# Reading an antibody interface on Cas2, substitution by substitution

A lone phenylalanine sat near the end of a helix, surrounded by a largely charged surface. It was the most distinctive residue of our site on Cas2, a CRISPR-associated endoribonuclease from a Thermoplasmatota archaeon. The binder was an antibody Fv.

Target sequence: MYVVVVYDADSHEREIIRAILMRRLHWIQNSVFAGEVTQVAAKDLRDSLTKFVQESKVTFWMFDRKPDTFQIGTQDDEESIFM

Starting Fv: VH: QVQLPESGPRLVKPSETLSLTCSVSGESISGVLIMWTWIRQHPGKGLEWIGNIFFSGRTNYSPSLKTRLTISIDTSKNQFYLRLNSATAADTAVYYCARYSDPDPDDLSLNLAFNVWGQGTTVTVSS VL: DIVMTQSPLSLPVTPGEPASISCRSSQSLLRSSGKNYLDWYLQKPGQSPQLLIYLGSNRFSGVPDRFSGSGSGTYFTLKISRVEAEDVGVYYCMQDVTKRFTFGQGTKVEIK

Folding the sequences together gives this model.
């Protein structure tokens, strides 16, 4: 399955949320992570966020397949750092 | 090897503040997903979770103690602290600091649950 | 808060014989991932607690094979296949499904 996670983080929880999501997902842009995961891995992410996150909003969009995606604006980043 | 020695006064008078320090050695206290935790044990009784702190300053407190409890962290000293106001004889206990790390089945390292504890320090609240 | 209830609270044992400790929770410890967030700890006399079992059934590094954990949901068991003298102490179950960790009352295992 493919998952997109978008969040609005409390300042004390931002690094916690990022660390949890980086276990299974790729950073796409600020407050957005996405990637191909198993159903068990997606449930693990939700369980961890539920346990550690109190003041932030985290939204999961779950898809059977990666949706058609188009991005406008690129950063000159080293993709190997994030992939 | 990670060690968590507790320190502070062993005798506290009623109504005063119980204050303890946990000094973290062998590891930086700045681990993102580590809950630096206080647990206590009353004489002849079981273990009671008191509260914890993340390196960011985010805290979680036991509801029964929340109104009197402050846990704080100083990452530059690699220490975290317990402050319990308005102490009573009911606060007499052995106080442990402990390191909690949420289990990750893809990383079955030494950082699982409460796998590291301090030696404990006895605090007596009495006149 | 999740209430953890252990049975028995006192368990006199003869060395070489099996022992069994149960732990019951007021709510399911089974997360949606299929994992049970239940740990077992041993506090030997005069020592700090030490981790024995995590996630219901996994032995922590260095824990002897005679210790095993089982169960799911709201009922869990710690078994010692053949008790040794060094196994005396107080055993605690703990839930870590929530951030408000709660312990069972403890089971004191001692040589009779």
């Amino acid at each position: 399955m493919y998952v997109v996670v978008v969040y609005d983080a409390d300042s004390h929880e931002r690094e916690i949320i990022r660390a949890i999501l980086m276990r299974r997902l790729h950073w796409i842009q600020n407050s957005v992570f996405a990637g191909e995961v198993t159903q068990v891995a997606a449930k693990d992410l939700r369980d961890s966020l539920t346990k550690f996150v109190q003041e932030s909003k985290v939204t999961f969009w779950m898809f059977d397949r990666k949706p058609d995606t188009f991005q406008i604006g690129t950063q000159d980043d080293e993709e190997s750092i994030f992939m | 090897q990670v060690q968590l020695p507790e320190s502070g006064p062993r005798l506290v008078k009623p109504s005063e503040t119980l204050s303890l320090t946990c000094s973290v050695s062998g590891e930086s206290i700045s681990g993102v997903l580590i809950m630096w935790t206080w647990i206590r044990q009353h004489p002849g009784k079981g273990l009671e979770w008191i509260g914890n702190i993340f390196f960011s300053g985010r805290t979680n407190y036991s509801p029964s103690l929340k109104t009197r409890l402050t846990i704080s962290i100083d990452t530059s000293k690699n220490q975290f602290y317990l402050r319990l106001n308005s102490a009573t004889a009911a606060d007499t206990a052995v106080y442990y600091c402990a390191r909690y790390s949420d289990p990750d089945p893809d990383d079955l390292s030494l950082n699982l649950a409460f796998n590291v504890w301090g030696q404990g320090t006895t605090v007596t609240v009495s006149s | 808060d999740i209430v953890m209830t252990q049975s028995p609270l006192s368990l006199p044992v003869t060395p070489g014989e099996p022992a069994s400790i149960s732990c019951r929770s007021s709510q399911s410890l089974l997360r949606s991932s299929g994992k049970n967030y239940l740990d077992w700890y041993l506090q030997k006399p005069g020592q700090s607690p030490q981790l024995l079992i995590y996630l219901g059934s996994n032995r922590f590094s260095g824990v002897p094979d005679r210790f095993s954990g089982s169960g799911s949901g709201t009922y869990f068991t710690l078994k010692i296949s053949r008790v040794e003298a060094e196994d005396v102490g107080v055993y605690y179950c703990m839930q870590d499904v929530t951030k408000r960790f709660t312990f069972g009352q403890g089971t004191k295992v001692e040589i009779k």

Nothing here was measured: every structure and every effect on binding is a prediction. Numbering runs sequentially along each chain, and antibody residues carry the label VH or VL.

That phenylalanine was the target's Phe52. Around it lay its nonpolar Ile16, Ala19 and Ile20, basic Arg23, Arg24 and Lys51, and acidic Asp44 and Asp47. A script chose the substitutions, and each mutant was compared with the parent, the best design up to that point.

## VH Phe55Tyr and VL Val97Leu

We began at the margins. VH Phe55 in CDR-H2 only grazed target Glu15, and VL Val97 in CDR-L3 just brushed target Lys51.

Computed binding went up, and this mutant became the parent. The tyrosine and leucine remained just as peripheral, so the contacts explained neither the gain nor which substitution supplied it.

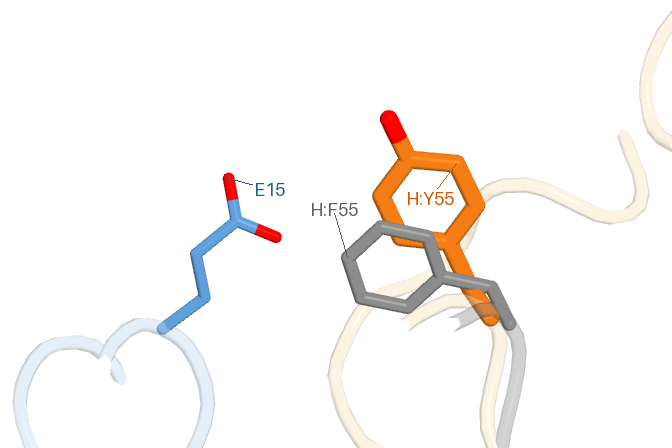
VH Phe55Tyr beside target Glu15, with the old side chain in gray, the new one in orange and the target in blue. Here and below, any dashes link polar atoms that lie close in one sampled model; a bond that most other predictions lack is treated as absent in the text.

## VH Met35Ala and VL Asp96Trp

VH Met35 in CDR-H1 rested against target Phe52, while VL Asp96 in CDR-L3 made a backbone hydrogen bond to target Lys51.

Computed binding went down sharply, and we kept the parent. The mutant could not be placed reliably on the target, leaving no contacts to inspect. Alanine may have left a gap, or tryptophan may have crowded the lysine while removing a complementary charge.

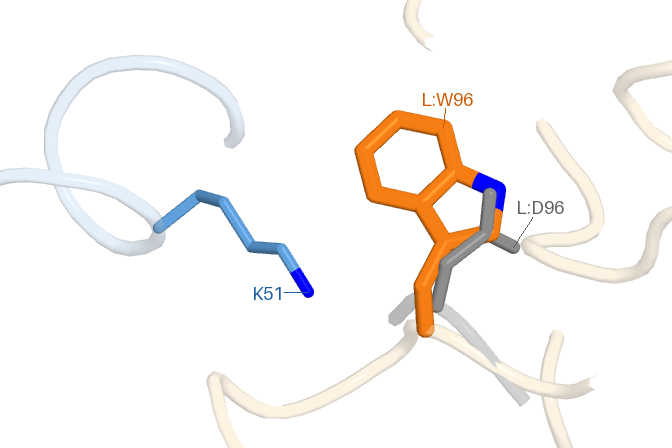
VL Asp96Trp with target Lys51.

## VH Phe114Ile and VL Lys99Leu

VH Phe114 in CDR-H3 had no consistent contact with Cas2. VL Lys99 in CDR-L3 lay against target Gln54.

The pair raised computed binding and was carried forward. VH Ile114 stayed off the target, but VL Leu99 settled against target Lys51 and Phe52. VL Asp96 gained a salt bridge to that lysine, while VH Met35 left the phenylalanine. Leucine plausibly suited the ring and the lysine's hydrocarbon stem, although the VH substitution may have contributed indirectly.

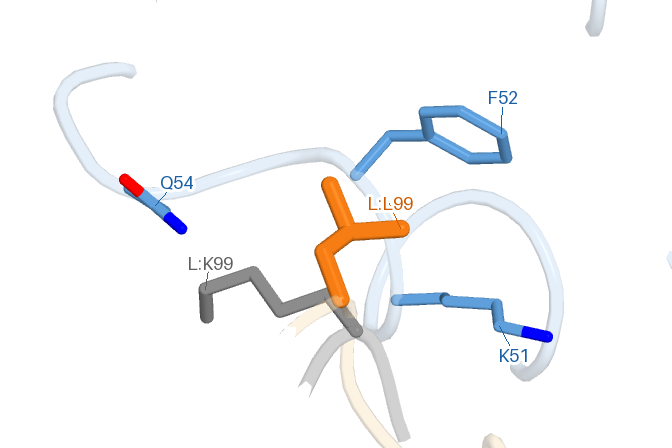
VL Lys99Leu with target Lys51, Phe52 and Gln54.

## VH Leu108Asp and VL Ser33Asp

VH Leu108 in CDR-H3 held target Arg23 through a backbone hydrogen bond. VL Ser33 in CDR-L1 touched target Lys43 and Asp44 and hydrogen-bonded to Asp47.

The result was a large drop in computed binding, so the parent stayed. VH Asp108 kept the backbone bond, but VL Asp33 put a negative charge close to both target aspartates. Repulsion was the likely cause, though neither substitution was tested alone.

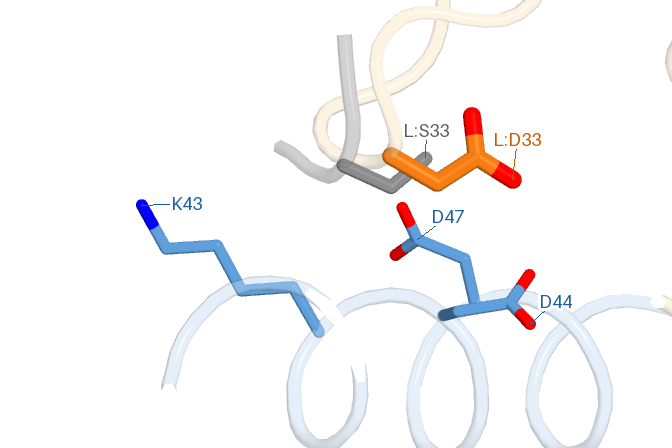
VL Ser33Asp among target Lys43, Asp44 and Asp47.

## VH Asp102Pro

VH Asp102 in CDR-H3 had paired with target Lys51 in the starting design, but by now its salt bridge was to target Arg23.

With proline there, computed binding went down, and the mutant was dropped. Proline made no lasting target contact, and nearby loop residues shifted partners. Losing the charge pair probably mattered, as might proline's constraint on the backbone.

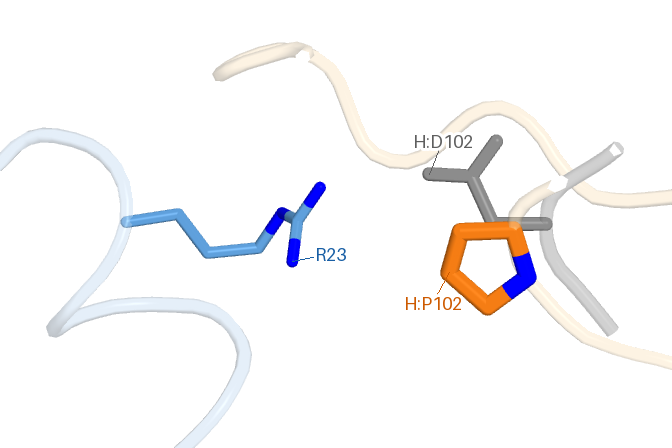
VH Asp102Pro with target Arg23.

## VL Tyr37Gly

Here an entire ring was removed: VL Tyr37 in CDR-L1, which leaned on target Lys51.

Computed binding hardly moved, and the parent was retained. Glycine did not reach the target, but VH Tyr100 and VH Leu112 gained packing against the lysine. Those neighbors may have compensated, a reminder that a visible contact can be dispensable.

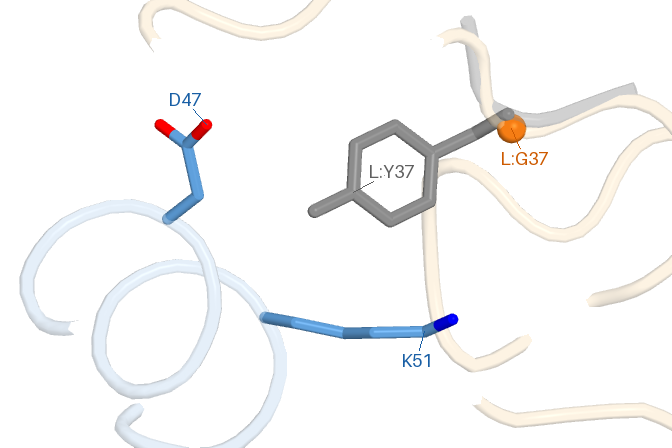
VL Tyr37Gly with target Asp47 and Lys51.

## VL Leu99Ile

Next came an isomer of VL Leu99, the residue nestled against target Lys51 and Phe52.

Computed binding held level, so leucine stayed. Isoleucine touched the same residues, and VH Met35 returned to the phenylalanine. The position apparently accepted either branching pattern in a nonpolar side chain of this size.

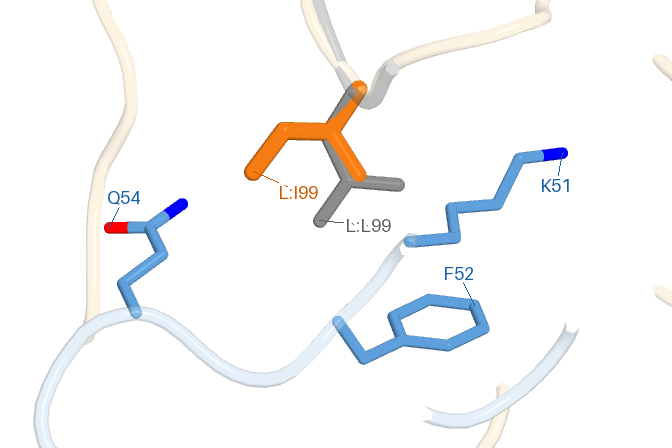
VL Leu99Ile with target Lys51, Phe52 and Gln54.

## VH Pro103Val

VH Pro103 sat within CDR-H3 and made no regular contact with the target.

Up went computed binding, giving us a new parent. Valine made no direct contact either, but VH Ser109 gained a hydrogen bond to target Arg24. Releasing the proline's constraint may have let the loop sit more favorably.

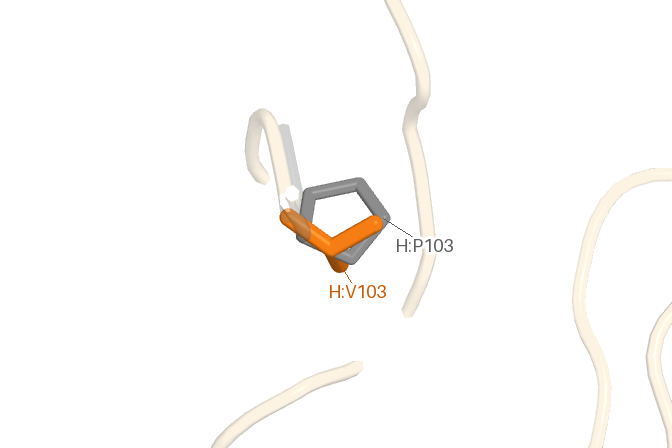
VH Pro103Val, with no target residue near enough to be drawn.

## VH Val32Ser and VH Leu108Ile

VH Val32 in CDR-H1 lay against target Glu15 and Ile16. VH Leu108 still had its backbone bond to target Arg23.

This combination lowered computed binding and was set aside. VH Ile108 kept the bond and added packing against target Arg23 and Arg24, whereas VH Ser32 lost hold of the helix. VH Phe54 also left target Phe52, and VH Arg58 lost its salt bridge to target Asp10. Giving up valine's nonpolar contact seemed the likelier cost, but the effects could not be separated.

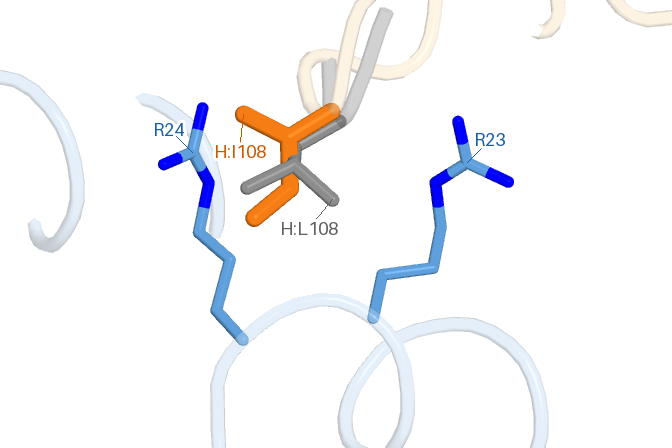
VH Leu108Ile with target Arg23 and Arg24.

## VH Tyr100Asn

VH Tyr100 in CDR-H3 both hydrogen-bonded to target Lys51 and packed against it.

Computed binding fell steeply, and tyrosine stayed. Asparagine had no stable contact, and the loop rearranged, losing hydrogen bonds from VH Leu108 and VH Ser109 to the target's arginines. The large ring had probably both covered the lysine and supported the loop, which a short amide could not do.

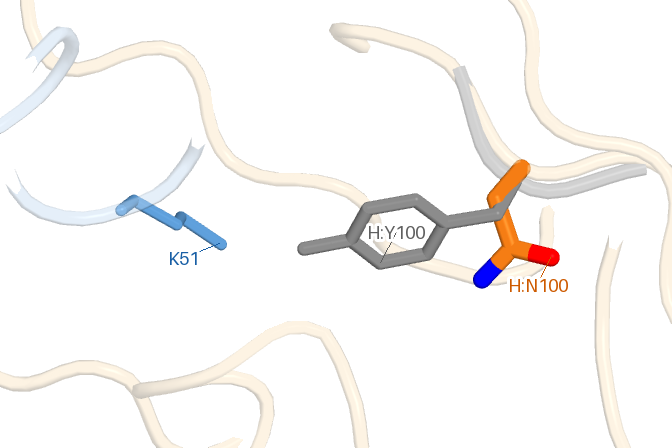
VH Tyr100Asn with target Lys51.

## VH Phe54Trp and VH Leu112Arg

VH Phe54 in CDR-H2 spanned target Ile16 and Phe52, and VH Leu112 in CDR-H3 also touched that phenylalanine.

Computed binding was essentially unchanged, and neither substitution was kept. Tryptophan preserved the old contacts and reached target His12, while arginine still lay against the target's ring, perhaps through its hydrocarbon stem. VH Arg58 lost its salt bridge to target Glu13, so gains and losses may have cancelled.

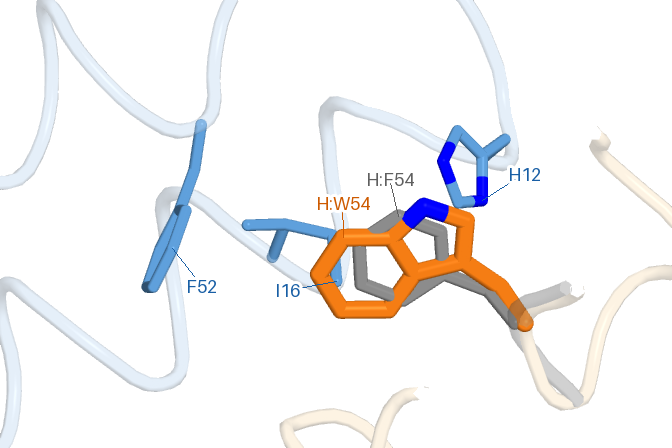
VH Phe54Trp with target His12, Ile16 and Phe52.

## VH Phe54Leu and VH Leu112Thr

The same residues, both touching target Phe52 in the parent, now received smaller side chains.

Again computed binding stayed about level, and the parent stood. VH Leu54 touched only target Ile16, and VH Thr112 traded the ring for a hydrogen bond to target Lys51. Both positions seemed tolerant, at least in these pairings.

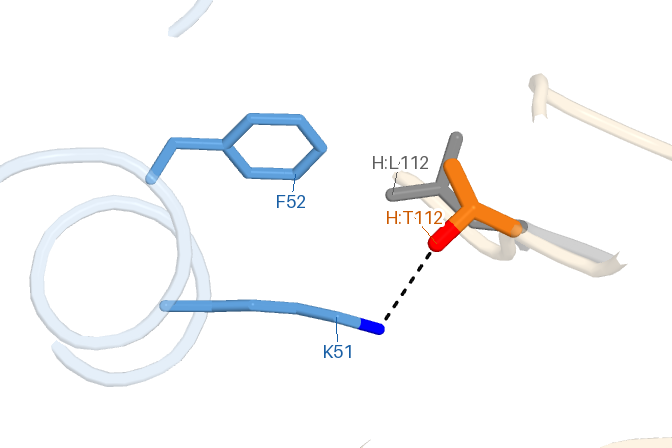
VH Leu112Thr with target Lys51 and Phe52.

## VH Tyr100Trp

We returned to VH Tyr100, with its packing and hydrogen bond at target Lys51.

Tryptophan left computed binding much as it was and was not adopted. It lacked the hydrogen bond but lay against target Lys51 and Phe52. Set beside the asparagine mutant, this suggested that aromatic bulk mattered more than the hydroxyl.

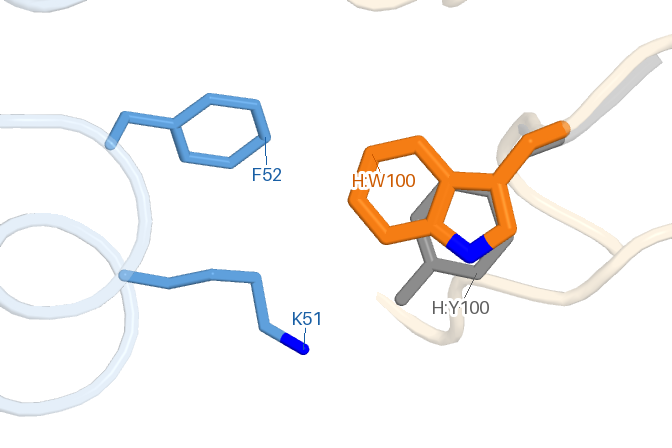
VH Tyr100Trp with target Lys51 and Phe52.

## VH Ser56Asn and VL Arg31Ile

VH Ser56 in CDR-H2 only skimmed target His12 in this parent. VL Arg31 in CDR-L1 rested against target Asp47.

No real change in computed binding followed, so we kept the parent. Asparagine hydrogen-bonded to the histidine's backbone, while VH Arg58 lost its salt bridge to target Asp10. Isoleucine preserved the contact with the aspartate, hinting that the charge of VL Arg31 was not essential.

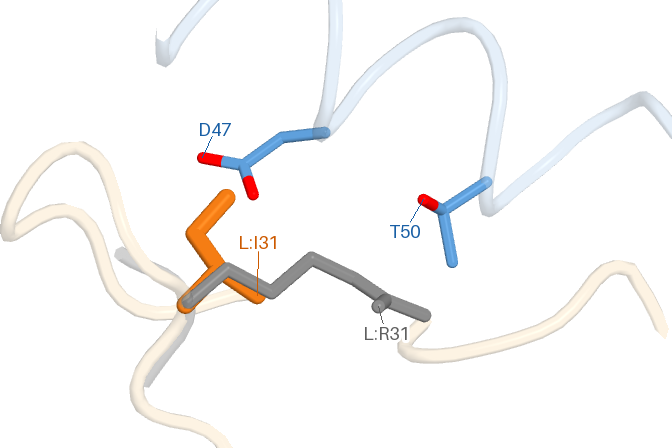
VL Arg31Ile with target Asp47 and Thr50.

## VH Asn60Tyr

VH Asn60 in CDR-H2 hydrogen-bonded to Gln54, on a loop of the target.

Computed binding went up, and tyrosine was kept. Its ring lay against the glutamine in place of the hydrogen bond. VH Phe54 and VH Ser56 engaged target His12, and VH Tyr55 hydrogen-bonded to target Glu15. The broader side chain may have helped seat CDR-H2 as a whole.

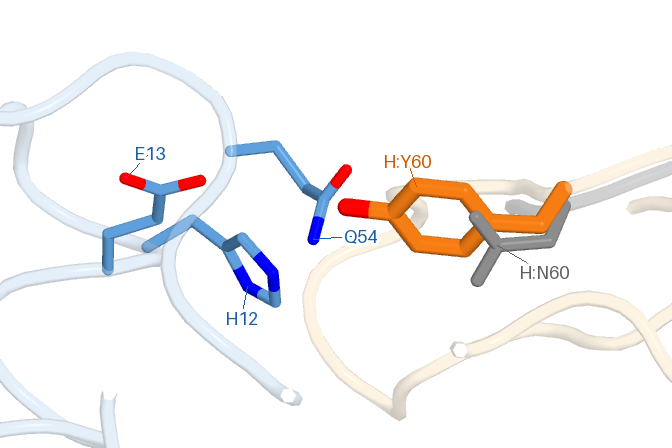
VH Asn60Tyr with target His12, Glu13 and Gln54.

## What this target wants

That mutant was the best overall, with a confidently modelled interface and computed binding far above the start. It carried VH Phe55Tyr, Asn60Tyr, Pro103Val and Phe114Ile, together with VL Val97Leu and Lys99Leu.

Final Fv: VH: QVQLPESGPRLVKPSETLSLTCSVSGESISGVLIMWTWIRQHPGKGLEWIGNIFYSGRTYYSPSLKTRLTISIDTSKNQFYLRLNSATAADTAVYYCARYSDVDPDDLSLNLAINVWGQGTTVTVSS VL: DIVMTQSPLSLPVTPGEPASISCRSSQSLLRSSGKNYLDWYLQKPGQSPQLLIYLGSNRFSGVPDRFSGSGSGTYFTLKISRVEAEDVGVYYCMQDLTLRFTFGQGTKVEIK

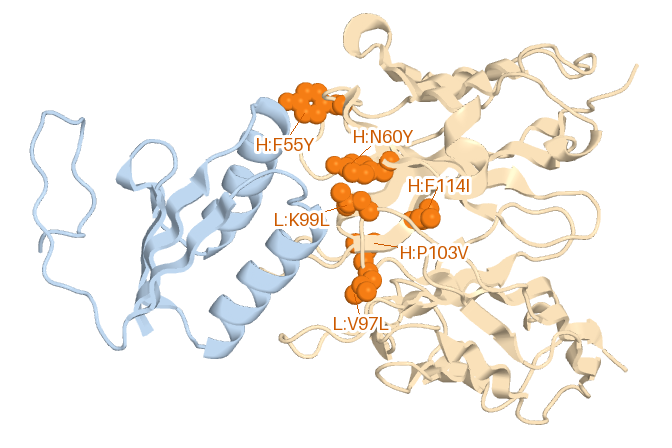
The final complex, with the target in pale blue, the binder in pale orange and side chains that differ from the start as orange spheres.

The predictions favored nonpolar cover for target Lys51 and Phe52: a large aromatic at VH 100 and leucine or isoleucine at VL 99, with VL Asp96 pairing with the lysine. VH Val32 and VH Leu33 covered the target helix around Ile16, and tyrosine at VH 60 suited target Gln54.

Around that core, they favored complementary polar groups: VH Asp102 facing target Arg23, neutral VL Ser33 by target Asp47, and VL Lys35 opposite target Asp44. Within CDR-H3, valine was preferred to proline at VH 103. There appeared to be more freedom at VH 54, VH 112 and VL 37.

The clearest things to avoid were a small polar residue at VH 100 and proline in place of VH Asp102. From paired substitutions, and so less certainly, the predictions also argued against an acid at VL 33, serine at VH 32, and combining alanine at VH 35 with tryptophan at VL 96.